# Side-chain changes in a minibinder against the ferric uptake regulation protein

The starting design was a helical minibinder of 65 residues, modelled with its first and third helices against the ferric uptake regulation protein from Bacillota. All structures and shifts in binding described here came from computation, not experiment.

Target sequence: MLNQVYHLLKECNLRSTPQRKAILEILYNYKGHHLKAENIYGLLRTKDNNKRLGLATVYRTMELFEKIGIVSRLSMENSSARYELVMYDELMHHHLICLKCGQLEELDDRITEEFKKRILEDKGFEVADKSMKIFGYCSSCKR

Starting design: MSRSEKNFRDAIRRARAMVRRGLSPREARREIRRLAREYPDRRRALRVAFRLFELFYQERRRRNQ

This is the structural model for those sequences.
């Protein structure tokens, strides 16, 4: 999958670099997490990579990836923004997202179906069959 | 924003829209082929959009198995 995304960037005449490929690999391998640019940078530095990579390059790459729609950006309380590959948004499970650590938890389908029923009953609003994201604090991060 | 960056963003947006509409790969291919005949100057961008749709479609299936 990642090689196919890399190829499609080239087909659109976007410069493909080893650094961009490495960043995509990290984002893919940490699916289910929202990573800060600093986390991505640290992971790149611990891998056996052949080139020095600056934190500024990671930030520029995340700006590009957000601009062209590959990643989504999550603003965090008292912390730098976090990033996730956009294709995980399209994987269509309902999620709880921790605003402090960025961890994802999946909602049980029974809970989401009951929630949709209650909204229809109370408001006449039919919730589409699409992914919902609910933001809060996980058991480790709540006060 | 460069034209290349805009073209890729538009391809991503189209692929995501087709997934959200619930299109099968056959339905998406048919729509893309129809658009490519109507807008020949966009044929490459439309091909990219279809390949992105396939990636998103297959990844969704893998997770649901």
């Amino acid at each position: 999958m990642l090689n196919q995304v890399y190829h499609l960037l080239k087909e659109c005449n976007l410069r493909s670099t080893p650094q961009r490929k490495a960043i995509l690999e990290i984002l893919y391998n940490y699916k289910g997490h929202h990573l800060k640019a600093e986390n991505i940078y640290g992971l790149l530095r611990t891998k056996d990579n052949n080139k020095r990579l600056g934190l500024a390059t990671v930030y520029r790459t995340m700006e590009l990836f957000e601009k062209i729609g590959i990643v989504s950006r999550l603003s965090m309380e008292n912390s730098s923004a976090r990033y996730e590959l956009v294709m995980y948004d399209e994987l269509m499970h309902h999620h709880l997202i921790c605003l402090k650590c960025g961890q994802l938890e999946e909602l049980d389908d029974r809970i989401t179906e009951e929630f949709k029923k209650r909204i229809l009953e109370d408001k006449g609003f039919e919730v589409a069959d699409k992914s919902m994201k609910i933001f809060g604090y996980c058991s480790s991060c709540k006060r | 924003m460069s034209r290349s960056e805009k073209n890729f963003r538009d391809a991503i947006r189209r692929a995501r829209a087709m997934v959200r509409r619930g299109l099968s790969p056959r339905e998406a291919r048919r729509e893309i082929r129809r658009l490519a005949r109507e807008y020949p100057d966009r044929r490459r961008a439309l091909r990219v959009a279809f390949r992105l749709f396939e990636l998103f479609y297959q990844e969704r299936r893998r997770r649901n198995q």

On binder helix 1, Phe8 sat in a hydrophobic patch formed by target Leu8, Leu9, Cys12, Leu14, Ile68 and Ile70. Binder Glu5 and Arg16 flanked it, forming salt bridges with target Lys67 and Glu90, respectively. Helix 3 lay along the target's first helix and reached toward target Met87 and Leu91. Each trial changed binder residues in the baseline, the best design up to that point.

## Helix 3 and the loop around target Glu90

Trial 1 put glutamine in place of Arg51, phenylalanine in place of Leu52 and histidine in place of Leu55, and predicted affinity was far lower. Arg51 had paired with target Glu11, Leu52 had touched target Leu8, and Leu55 had met target Met1 and Gln4. The variant could not be placed reliably, perhaps because it lost a charge pair while reshaping a nonpolar surface.

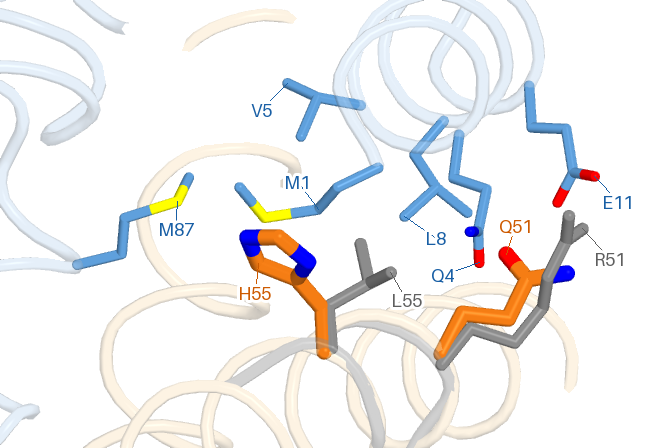
His55 and Gln51 overlaid on the baseline pose near target Gln4, Leu8 and Glu11, with old side chains gray, new ones orange and target residues blue. In every panel, a dashed line is a polar contact in that particular model; some don't hold up in repeat predictions, and the text doesn't count them.

With histidine in place of Arg16, trial 2 left predicted affinity about the same. Histidine stayed against target Val86 and Glu90, exchanging the salt bridge for a hydrogen bond, and binder Ile12 gained contact with target Ile70. A full positive charge therefore seemed dispensable here. The baseline was retained.

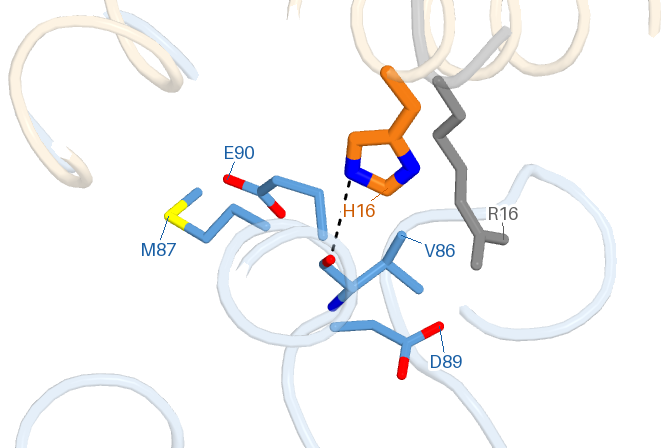
Histidine in place of Arg16, beside target Val86 and Glu90.

## The hydrophobic patch and its surroundings

Trial 3 combined tyrosine in place of Phe8, proline in place of Arg44 and lysine in place of Arg60. Predicted affinity was far lower, and the binding mode became uncertain. Arg44 had only grazed the target and Arg60 had touched target Leu91, whereas Phe8 had occupied the central patch. Either a buried hydroxyl or a helix-disrupting proline could have been costly.

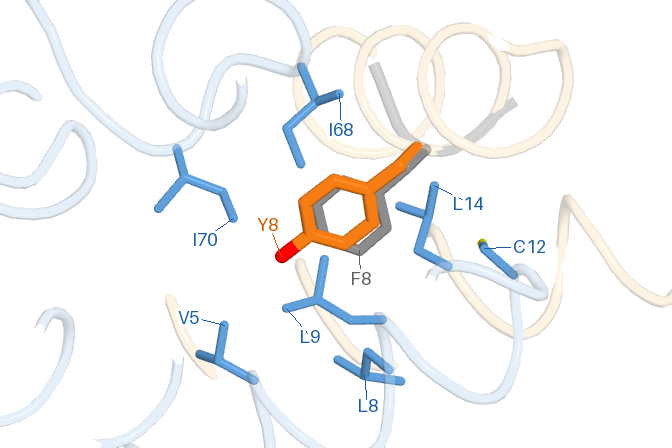
Tyrosine in place of Phe8, overlaid on the baseline pose among target Leu8, Leu14 and Ile70.

Tryptophan in place of both Arg9 and Phe56, with phenylalanine in place of Arg51, gave far lower predicted affinity in trial 4. The original residues had met target Ile68, Met87 and Leu8, respectively, and Arg51 had also paired with target Glu11. The new rings may have crowded the interface, but no dependable complex was available to show it.

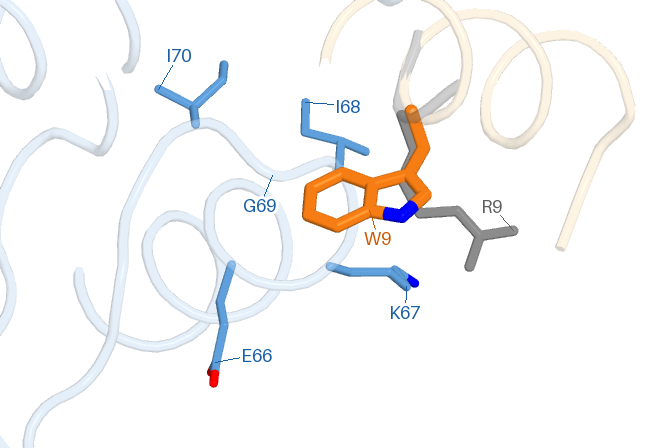
Tryptophan in place of Arg9, overlaid on the baseline pose near target Glu66 and Ile68.

In trial 5, glutamate in place of Ser4, valine in place of Leu55 and serine in place of Arg60 made predicted affinity far lower. Ser4 had hydrogen-bonded to the backbone of target Cys12, a close approach that might not accommodate glutamate. The shorter helix 3 residues may also have fallen short of target Gln4 and Leu91, although the variant's position was unresolved.

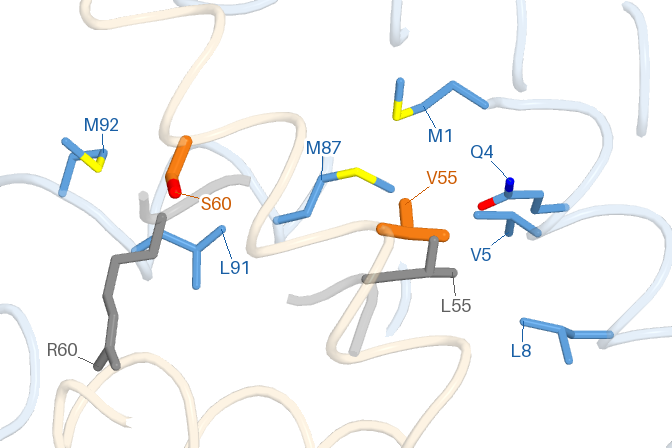
Valine in place of Leu55 and serine in place of Arg60, with target Met1, Gln4 and Leu91.

Trial 6 introduced only aspartate in place of Glu5, and predicted affinity was far lower. Glutamate had lain across target Leu14, Leu64 and Ile68 while pairing with target Lys67. Aspartate kept the charge but was one methylene shorter, and no convincing pose emerged. Reach therefore appeared to matter.

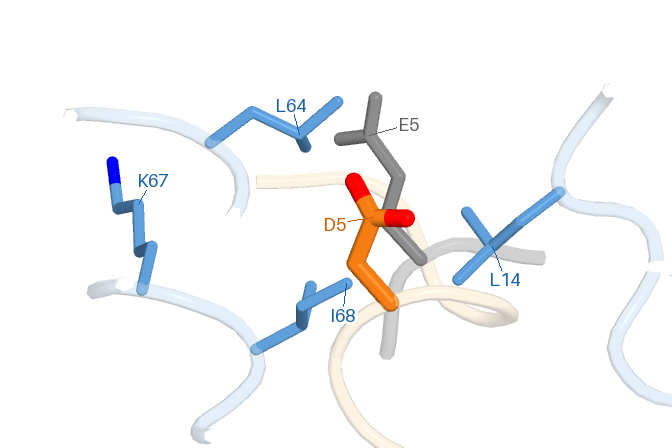
Aspartate in place of Glu5, with target Leu64, Lys67 and Ile68.

Tyrosine in place of Phe8, alone in trial 7, also yielded far lower predicted affinity. One added hydroxyl was enough to leave the complex ill defined. Plausibly, a polar group at the ring's tip found no partner among the target's leucines and isoleucines. This change could by itself have accounted for trial 3.

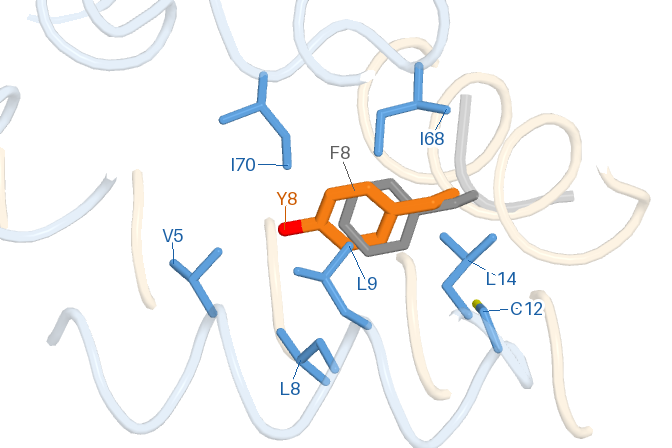
Tyrosine in place of Phe8, overlaid on the baseline pose beside target Leu9, Cys12 and Ile68.

Trial 8 placed arginine in place of both Met1 and Glu59, and lysine in place of Arg16; predicted affinity was far lower. Met1 had rested against target Lys67 and Ile68, Glu59 had lain loosely near target Lys31, and Arg16 had paired with target Glu90. Both new arginines might have been repelled by those lysines, though the model offered no trustworthy arrangement.

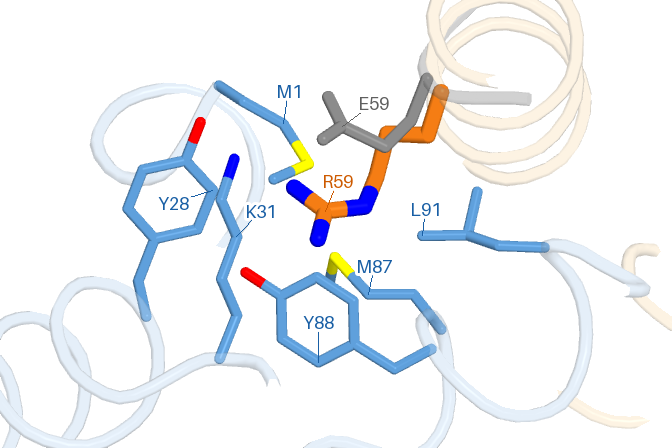
Arginine in place of Glu59, overlaid on the baseline pose near target Lys31 and Tyr88.

Asparagine in place of Arg16, aspartate in place of Arg20 and valine in place of Phe56 left predicted affinity far lower in trial 9. Together they replaced positive charge near target Glu90 with negative charge and removed the ring that had touched target Met87. With the docking uncertain, these effects could not be separated.

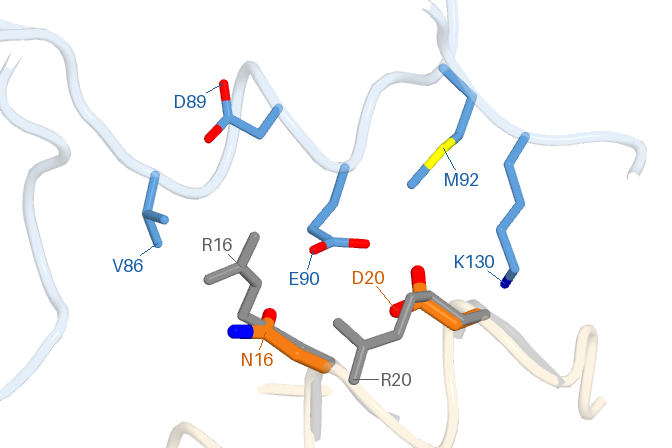
Asp20 and Asn16 overlaid on the baseline pose near target Val86 and Glu90.

Trial 10 tested phenylalanine in place of Glu5, for which predicted affinity was far lower and no reliable complex formed. A ring might have suited target Leu64 and Ile68, but could not form the salt bridge with target Lys67. Taken with trial 6, this suggested a need for both length and negative charge.

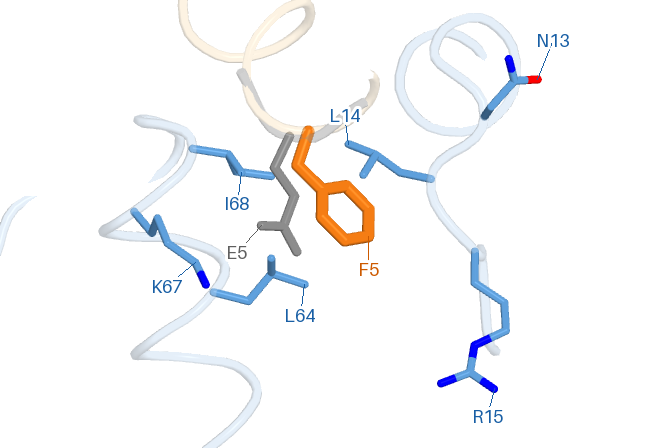
Phenylalanine in place of Glu5, overlaid on the baseline pose near target Leu14, Leu64 and Lys67.

For trial 11, with glutamate in place of Arg20, valine in place of Leu52 and phenylalanine in place of Arg60, predicted affinity was lower. Arg20 had been close to target Glu90, Leu52 against target Leu8 and Arg60 against target Leu91. Charge repulsion and poorer coverage of target Leu8 were possible causes, but the modelled placement was doubtful.

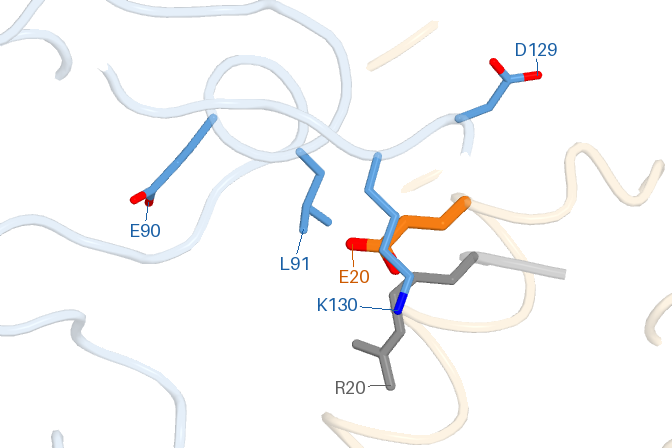
Glutamate in place of Arg20, with target Glu90, Leu91 and Lys130.

Trial 12 joined tyrosine in place of Phe8 with tryptophan in place of Val48 and leucine in place of Arg63. Predicted affinity was far lower, without a settled pose. Val48 had fitted against target Leu8, Glu11 and Cys12, and Arg63 had paired with target Glu106. Since tyrosine was damaging alone, little could be learned about its companions.

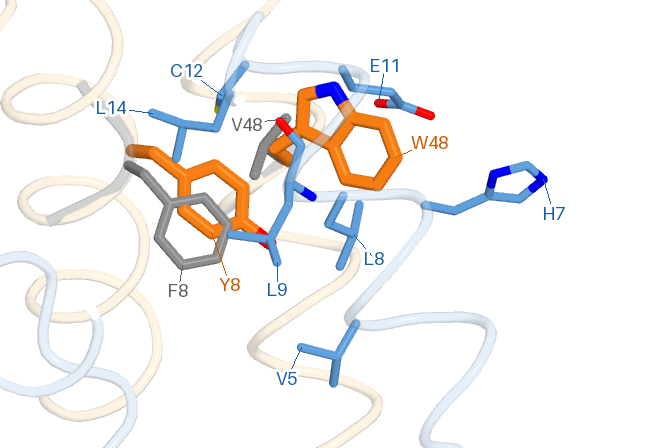
Tyr8 and Trp48 overlaid on the baseline pose near target Leu8, Glu11 and Cys12.

## The outer surface and the helix 1 contact face

Lysine in place of Glu38 gave higher predicted affinity in trial 13, and the variant became the baseline. Neither residue at this helix 2 position made lasting contact with the target. Binder Arg20 newly touched target Leu91, but the contacts did not clearly explain the gain.

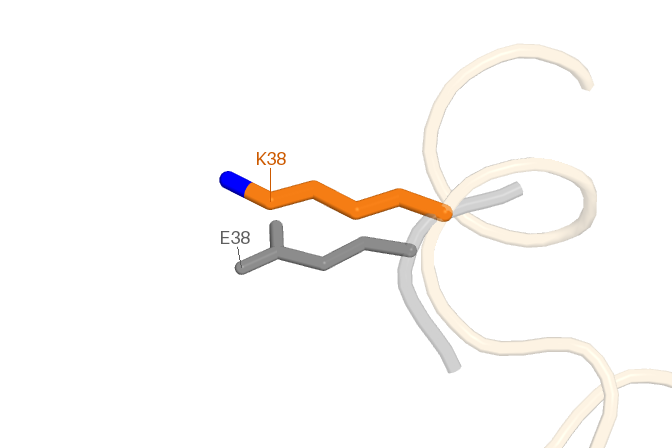
Lysine in place of Glu38, with no target residue close enough to draw.

Trial 14 brought methionine in place of Phe8, phenylalanine in place of Leu55 and lysine in place of Arg63, and predicted affinity was far lower. In this baseline, Leu55 touched target Gln4 and Arg63 touched target Met92. Flexible methionine may have filled the central patch less well than a ring, although the variant was not reliably positioned and no change was isolated.

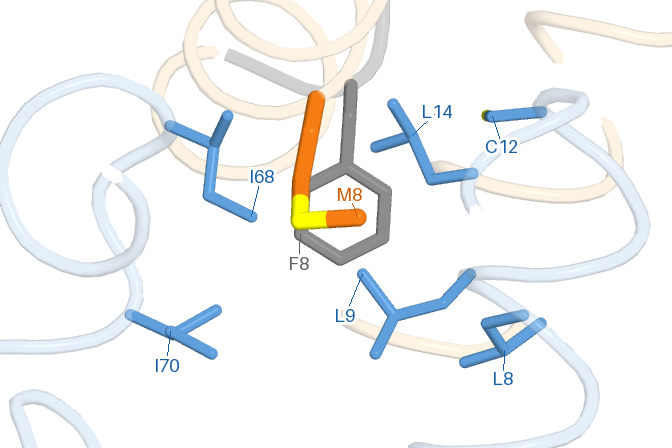
Methionine in place of Phe8, overlaid on the baseline pose among target Leu8, Leu14 and Ile70.

With leucine in place of Arg14 in trial 15, predicted affinity was essentially unchanged. Neither side chain engaged the target steadily. Elsewhere, binder Arg16 gained hydrogen bonds to the backbone of target Gly69 and Val86, while contacts with target Gly69 and Leu91 were lost by binder Ile12 and Arg20. The change was not kept.

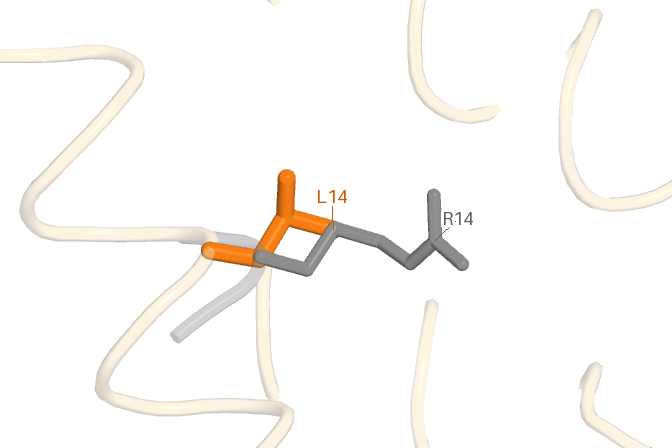
Leucine in place of Arg14, with no target residue close enough to draw.

Trial 16 used valine in place of Glu5, isoleucine in place of Arg9 and glutamate in place of Arg20. Predicted affinity was far lower, and the binder's placement was unclear. The changes removed the residues that paired with target Lys67 and, in this baseline, Glu90, and shortened the side chain over target Ile68. Losing those charge pairs was a plausible cause.

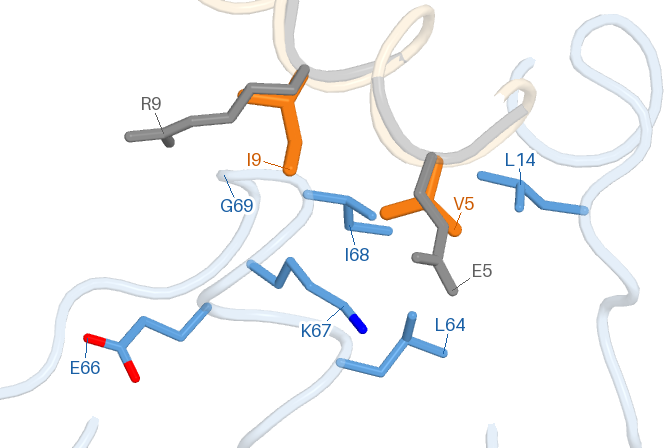
Val5 and Ile9 overlaid on the baseline pose near target Leu64, Lys67 and Ile68.

In trial 17, tryptophan in place of Phe8, leucine in place of Ile12 and glutamine in place of Arg16 produced higher predicted affinity, and all were carried forward. Tryptophan kept the patch contacts and added a hydrogen bond to the backbone of target Ile68; its ring NH apparently found the partner that tyrosine's hydroxyl could not. Leu12 stayed on target Gly69 but exchanged Ile70 for Met87. Gln16 gave up the salt bridge and bonded to the backbone of target Met87. On helix 3, Phe56 reached target Tyr88 and Glu59 paired with target Lys31, although Arg63 also approached that like charge. No single change could be credited.

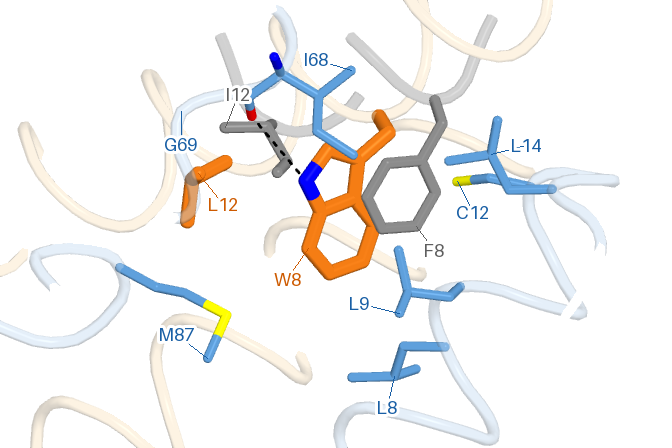
Trp8 and Leu12 with target Leu8, Ile68, Gly69 and Met87.

Trial 18 set phenylalanine in place of Trp8, methionine in place of Leu12 and aspartate in place of Arg20, making predicted affinity far lower. Phenylalanine covered the same patch without the hydrogen bond, and Met12 touched target Ile70 instead of Met87. Asp20 paired with target Lys130 but lay near the like charge of target Glu90. Binder Gln16 also lost its backbone bond and Phe56 its contact with target Tyr88, suggesting a looser hold on that loop.

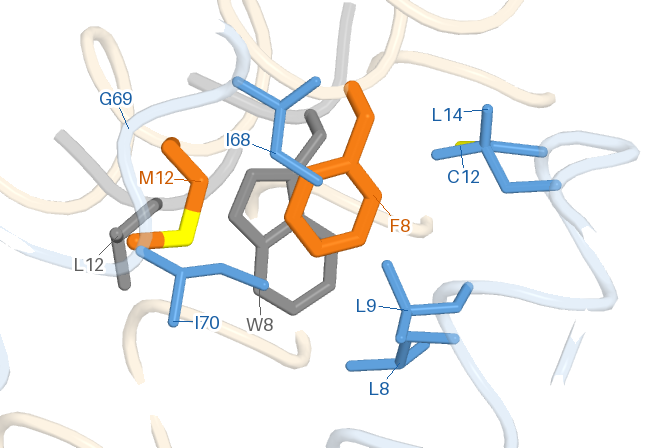
Phe8 and Met12 with target Leu14, Ile68, Gly69 and Ile70.

Trial 19 introduced glycine in place of Ser4, alanine in place of Arg30 and lysine in place of Arg60, and predicted affinity was higher, so the changes were kept. Glycine lost serine's hydrogen bond to target Cys12 and only brushed target Cys12 and Leu14. Positions 30 and 60 made no persistent contact before or after. Extra room at position 4 may have helped, but the contacts left the gain unexplained.

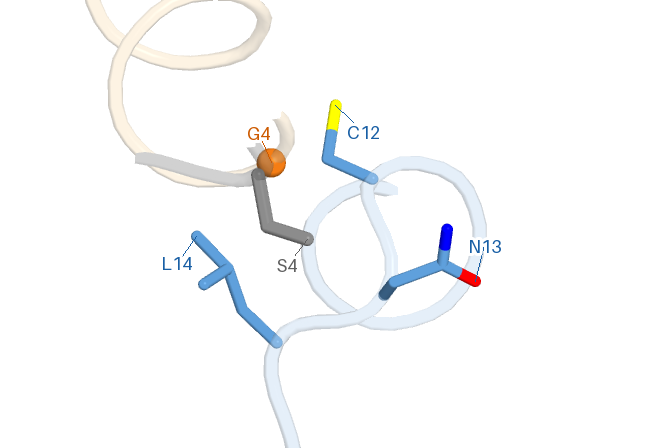
Glycine in place of Ser4, beside target Cys12, Asn13 and Leu14.

## The interface as a whole

The best design carried the changes from trials 13, 17 and 19. Its interface was modelled with confidence, and its predicted affinity was far higher than that of the starting design.

Final design: MSRGEKNWRDALRRAQAMVRRGLSPREARAEIRRLARKYPDRRRALRVAFRLFELFYQEKRRRNQ

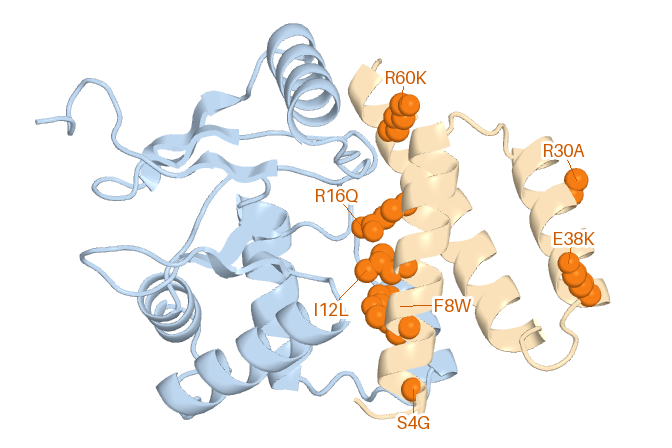
The final complex, with the target pale blue, the binder pale orange and side chains that differ from the start as orange spheres.

The predictions favored an aromatic anchor at binder position 8, with tryptophan in the best design covering the hydrophobic patch and bonding to the backbone of target Ile68. They also favored glutamate at position 5, long enough to cross target Leu64 and Ile68 and pair with Lys67. Leu12 and Gln16, favored as a group with Trp8, supplied nonpolar contact and backbone hydrogen bonds around target Met87.

On helix 3, the favored design kept aliphatic Val48 and Leu52 against target Leu8, Leu55 against target Gln4, aromatic Phe56 against target Met87 and Tyr88, and acidic Glu59 facing target Lys31, although none was tested alone.

The clearest changes to avoid were tyrosine at position 8 and aspartate or phenylalanine at position 5. Acidic residues at position 20, near target Glu90, accompanied lower predicted affinity every time, though always alongside other changes.